Q: A tryptophan on a target helix, beside an exposed strand edge, marks the binding site on this DUF7281 domain-containing protein from Pseudoalteromonas.

The target is: MYSKGAKALQAAWLATKKPMIYFGDFDAKGVSIAMHEHYSSILLPSFNLVEQHATAAMLPDKQLPFIAKIQKYKVSSAFQPYLQLLCQQLKSLRQQRMQNLPLVAIFLRG

The starting 64-residue minibinder is: MEEYAVGIRVSKKYMSEESILKILKSFPGYESVKKLGEDKDIALYELRFKDKSAYENGIFKVDQ

How do they meet?

A: All structures and outcomes here are computed, with no binding measured. The binder's first strand pairs with the target's backbone at Pro19, Ile21 and Phe23. Its other strands face the helix bearing Trp13, and its second helix reaches the target's Ala105 and Phe107. Each step is compared with the reference, the best design so far.

Q: With Glu2Ser and Asp63Asn, would the binder hold on more firmly?

A: Yes, more firmly, by prediction, so both substitutions enter the reference. Neither site, near opposite ends of the binder, makes steady contact before or after. Binder Glu3 gains a backbone hydrogen bond to target Lys18, but the contacts offer little explanation.

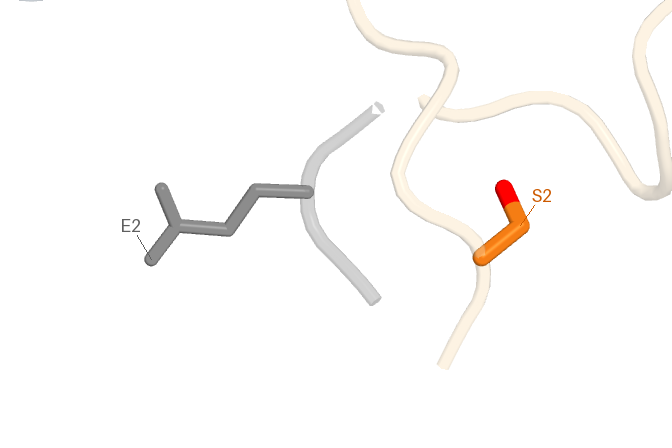
Glu2Ser, with the old binder overlaid on the new pose and no target residue near enough to draw; close-ups show old side chains gray, new ones orange and target residues blue. Dashes in these pictures mark polar contacts in a single prediction; the text counts only contacts that most of the models share.

Q: Do Ala5Met and Ile42Gly favour binding or disfavour it?

A: They are predicted to disfavour it. On the first strand, methionine rests against the target's Trp13 and Lys18, which alanine only grazes. On the third, glycine gives up isoleucine's contact with target Ala6 and may loosen the sheet.

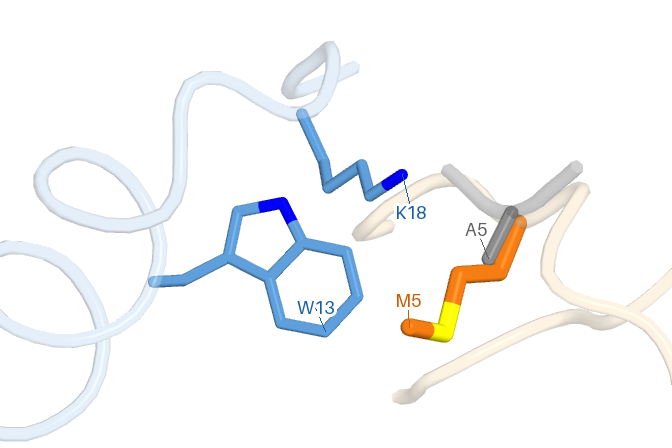
Ala5Met with target Trp13 and Lys18.

Q: Does the Ala5Ile, Ser11Asn variant gain or lose affinity?

A: It loses predicted affinity. Isoleucine also reaches the target's Trp13 and Lys18, while asparagine keeps serine's first-strand hydrogen bonds to target Phe23 and Gln95. Binder Glu3 loses its bond to Lys18, though the cause of the decline is unclear.

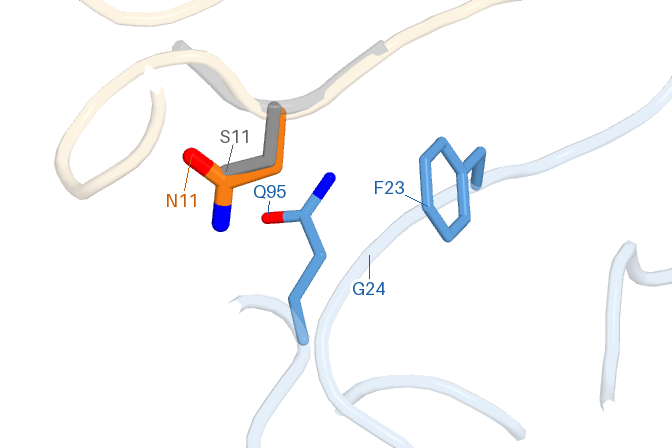
Ser11Asn with target Phe23, Gly24 and Gln95.

Q: How would you classify binding with Leu36Phe and Gly37Asp?

A: Essentially unchanged in the model, so the reference stands. On the second strand, phenylalanine takes over leucine's contact with target Trp13, and aspartate meets target Leu9, which glycine hardly reaches. An aromatic neighbour for the tryptophan brings no evident benefit here.

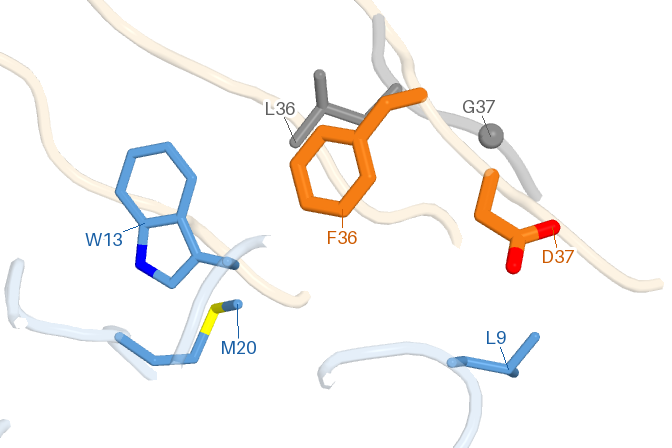
Leu36Phe and Gly37Asp with target Leu9, Trp13 and Met20.

Q: Would Ala5Glu with Gln64Gly give a firmer hold?

A: No, a weaker one is expected. Glutamate forms a salt bridge with target Lys18, but binder Glu3 loses its bond to that lysine, and the binder's tail no longer brushes target Ala78. Exposed charge pairs often repay little, since water already solvates them well.

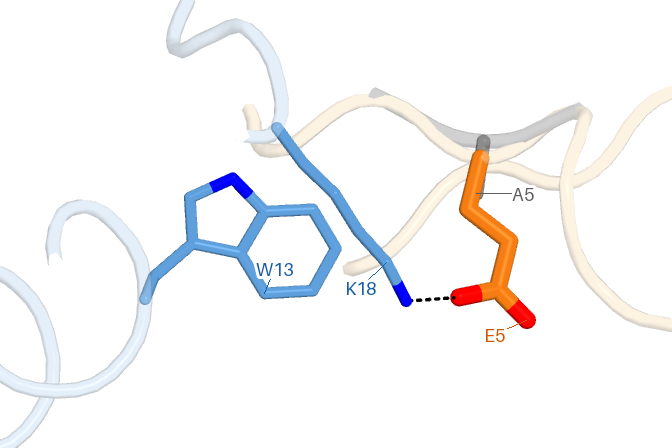
Ala5Glu with target Trp13 and Lys18.

Q: Is binding favoured by Arg9Met, Met15Tyr and Phe27Val?

A: It is disfavoured in the prediction. Methionine keeps the strand pairing but trades the target's Tyr22 for Leu9 and Gln10. In the binder's loops, Tyr15 adds hydrogen bonds to the target backbone, while Val27 loses phenylalanine's contacts with target Leu43 and Leu103. Uncovering those leucines may outweigh the additions.

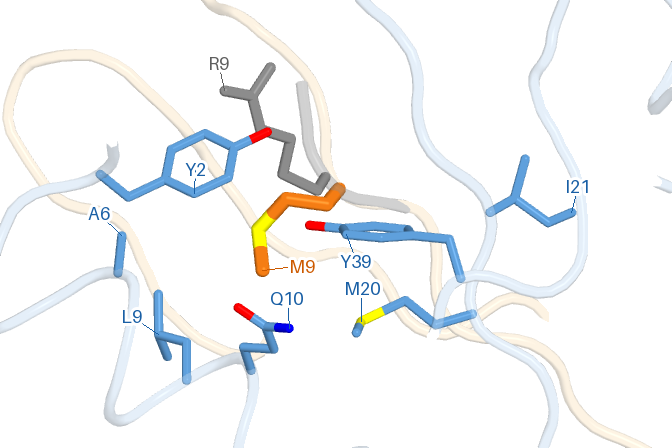
Arg9Met with nearby target residues, including Leu9, Gln10 and Tyr39.

Q: Is affinity gained or lost with Tyr14Asn, Lys22Arg and Gly58Phe?

A: The model predicts a gain, and all three join the reference. Loop residue Asn14 keeps tyrosine's contact with target Gln96, and Arg22, on the first helix, skims target Gln99 and Asn100. On the second helix, where glycine made no steady contact, Phe58 covers the target's Ile21, Leu43 and Ala105. Binder Ile59 shifts onto target Pro19 and Phe107. Burying this hydrophobic patch is a plausible cause, though no variant isolates it.

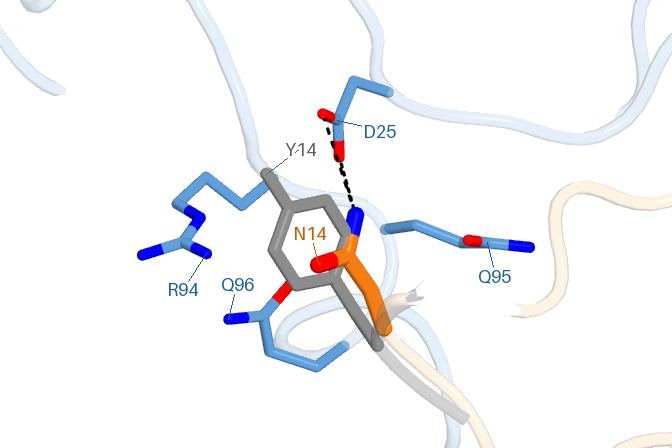
Tyr14Asn with target Asp25, Arg94, Gln95 and Gln96.

Q: Do Ala5Pro, Phe58Gly and Asn63Asp increase binding, decrease it or leave it unchanged?

A: Predicted binding decreases sharply. Glycine vacates the hydrophobic patch. In this reference, binder Asn63 hydrogen-bonds to the backbone of target Ala105 and Phe107; aspartate, lacking a side-chain donor, loses those bonds. Proline touches target Trp13 and Lys18 but may strain the first strand.

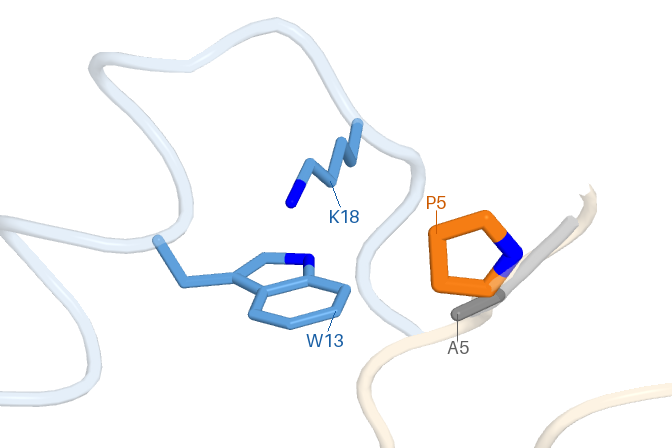
Ala5Pro with target Trp13 and Lys18.

Q: Would the binder grip more tightly with Gly7Glu, Phe27Tyr and Glu38Asp?

A: No, far less tightly, according to the model. Glu7 keeps the strand pairing but places a charge against the target's Trp13 and Met20, probably an unwelcome setting. Tyr27 hydrogen-bonds to target Leu103's backbone but leaves Leu43. Position 38, on the second strand, remains marginal.

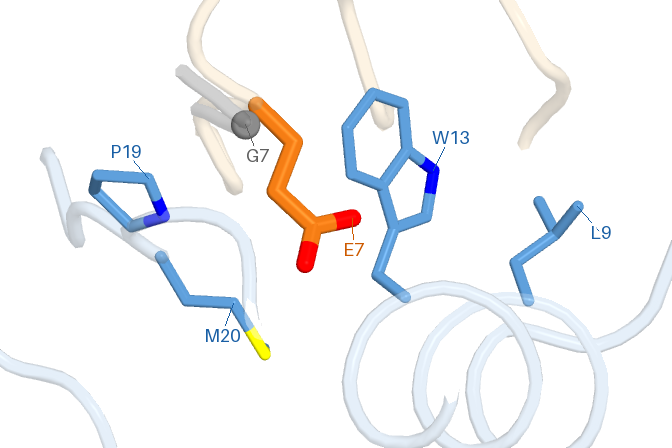
Gly7Glu with target Leu9, Trp13, Pro19 and Met20.

Q: Do Val6Ile and Ile8Trp help or hinder binding?

A: Neither, the prediction suggests, and the reference stays. Both first-strand positions keep their hydrophobic contacts, and tryptophan extends from target Ile21 to Leu43. Binder Phe27 and Tyr55 lose contacts, so the extra bulk may simply redistribute the packing.

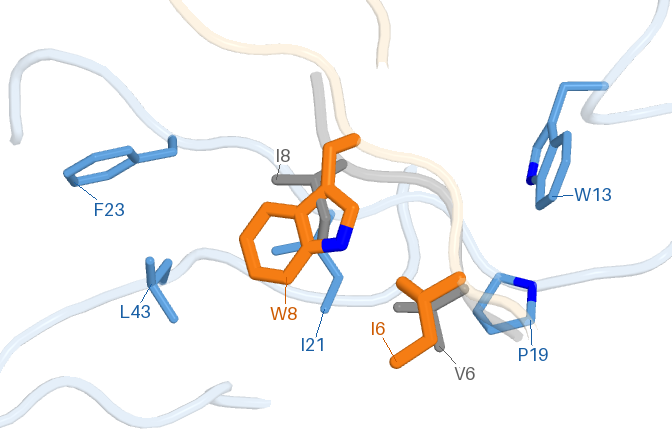
Val6Ile and Ile8Trp with target Trp13, Pro19, Ile21, Phe23 and Leu43.

Q: What happens to affinity with Asn14Asp, Leu44Tyr and Phe58Tyr?

A: It is predicted to fall. Asp14 still touches target Gln96. On the third strand, Tyr44 keeps leucine's contacts and adds hydrogen bonds to the target's Ala6 backbone and Tyr39. Tyr58, however, loses target Leu43, perhaps because a hydroxyl suits that greasy patch poorly.

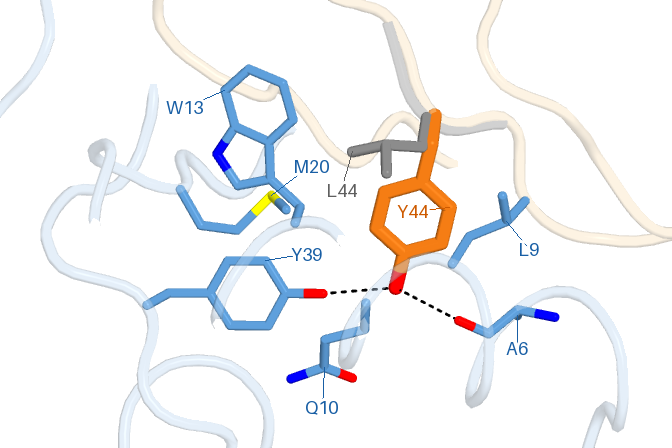
Leu44Tyr with nearby target residues, including Ala6, Leu9, Met20 and Tyr39.

Q: Where does binding stand with Arg9Asp, Lys40Gln and Leu44Ile?

A: About unchanged, as modelled, so none is kept. Asp9 preserves the strand pairing and hydrogen-bonds to the target's Gln10 and Tyr39, apparently substituting adequately for arginine. Ile44 exchanges target Met20 for Ala6, and loop position 40 stays clear of the target.

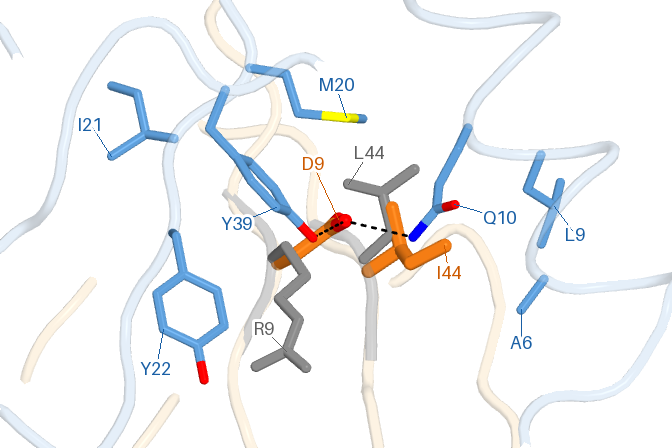
Arg9Asp and Leu44Ile with nearby target residues, including Gln10, Met20 and Tyr39.

Q: Would Tyr4Asn, Asp39Glu and Ile59Leu make the hold firmer?

A: No, the computed hold is weaker. The longer Glu39 reaches from its loop beyond target Ser3 to hydrogen-bond with the Gly5 and Ala6 backbone. First-strand position 4 makes no steady contact either way. Leu59 keeps target Pro19 but loses Phe107, so side-chain shape may matter on this helix.

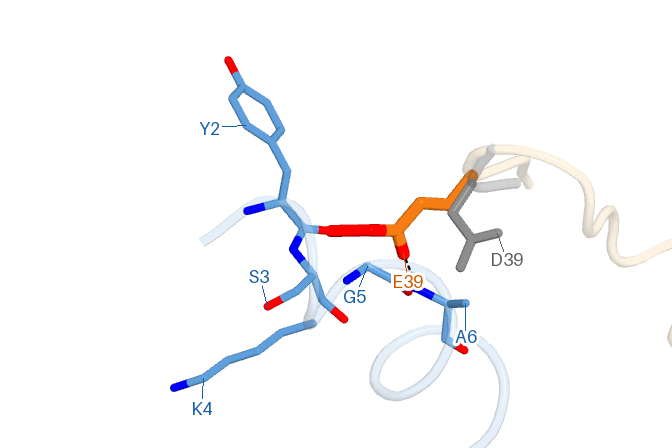
Asp39Glu with target Tyr2, Ser3, Lys4, Gly5 and Ala6.

Q: Do Gly7Trp, Arg9Tyr and Phe27Val work for binding or against it?

A: Against it, in the model. Trp7 meets target Trp13 but loses glycine's backbone bonds to Pro19 and Ile21, suggesting that its bulk pries the strands apart. Tyr9 stays paired and reaches the target helix, while Val27 again abandons the target's Leu43 and Leu103.

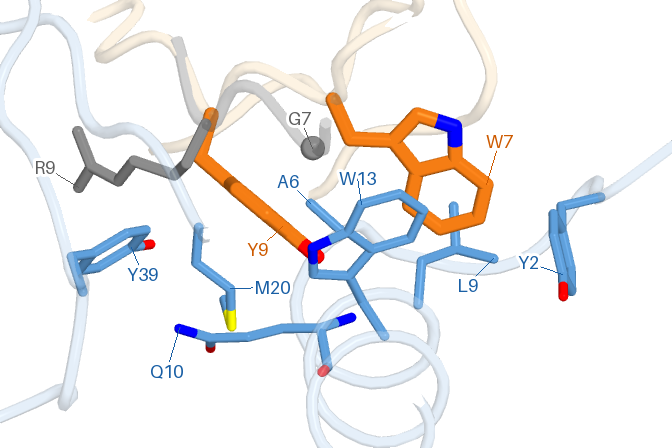
Arg9Tyr and Gly7Trp with nearby target residues, including Gln10, Trp13, Met20 and Tyr39.

Q: Does the Arg22Lys, Phe58Gly, Asn63Val variant lose or gain affinity?

A: It is expected to lose affinity. None of the new residues touches the target steadily. The ring over the hydrophobic patch and asparagine's hydrogen bonds both disappear, probably costing more than arginine's faint contacts.

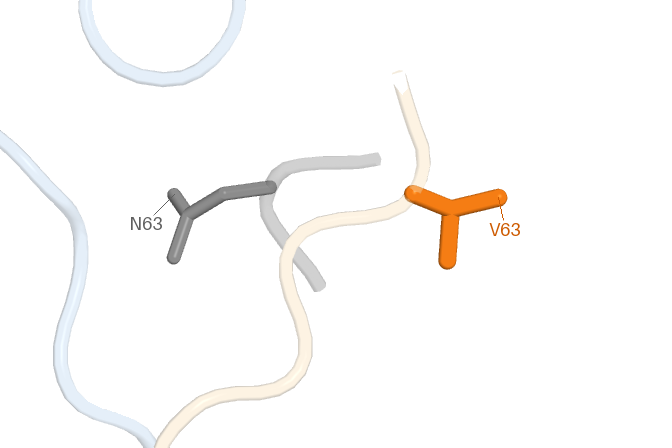
Asn63Val, with the old binder overlaid on the new pose and no target residue near enough to draw.

Q: How would you classify the effect of Ala5Asp and Asn63Tyr on binding?

A: Decreased, by prediction. Aspartate forms a salt bridge with target Lys18, but tyrosine loses asparagine's hold on target Ala105 and Phe107. Binder Ile59 and Phe60 also leave Phe107, suggesting that Asn63 helps seat the second helix.

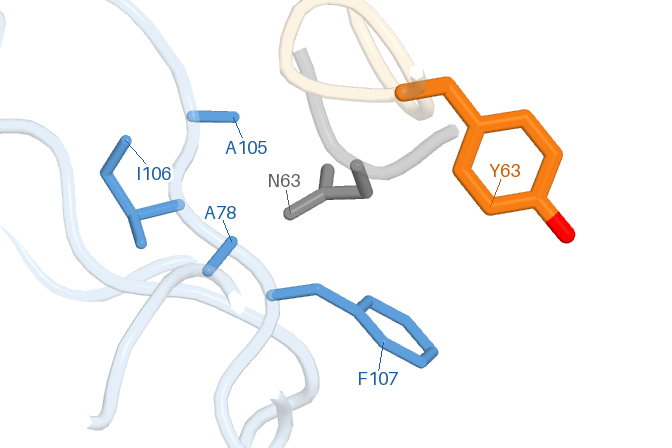
Asn63Tyr with target Ala78, Ala105, Ile106 and Phe107.

Q: Which design comes out best?

A: The one carrying Glu2Ser, Tyr14Asn, Lys22Arg, Gly58Phe and Asp63Asn. It is predicted to bind far better than the start, with a confidently modelled interface.

Its sequence is: MSEYAVGIRVSKKNMSEESILRILKSFPGYESVKKLGEDKDIALYELRFKDKSAYENFIFKVNQ

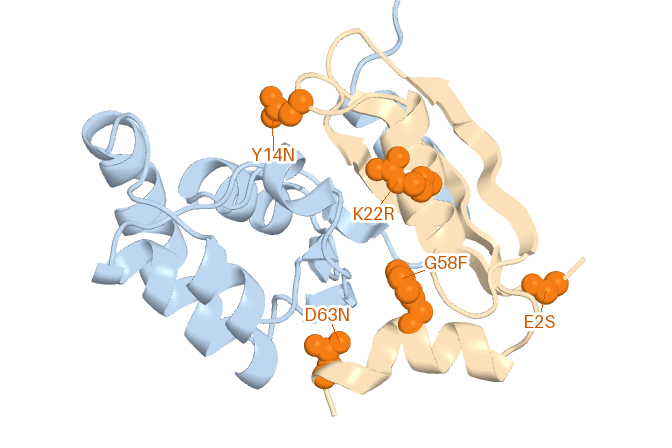
The final complex, with the target pale blue, the binder pale orange and side chains that differ from the start as orange spheres.

Q: What does this target want from a binder?

A: The predictions favour a strand paired with the target's Pro19, Ile21 and Phe23, with glycine at binder position 7 and hydrophobic residues at 6, 8 and 10. Around it, they favour Phe27 over the target's Leu43 and Leu103, Phe58 over Ile21, Leu43 and Ala105, Ile59 against Pro19 and Phe107, and Asn63 donating hydrogen bonds to the target backbone. Binder positions 9, 36 and 44 tolerate some variation.

They discourage charge or bulk at binder position 7, replacing Ala5, and shrinking Phe27 or Phe58 or giving either a hydroxyl. Because substitutions come in groups, these preferences are inferences. Overall, intact strand pairing and covered hydrophobic surface appear to matter more than extra salt bridges or peripheral hydrogen bonds.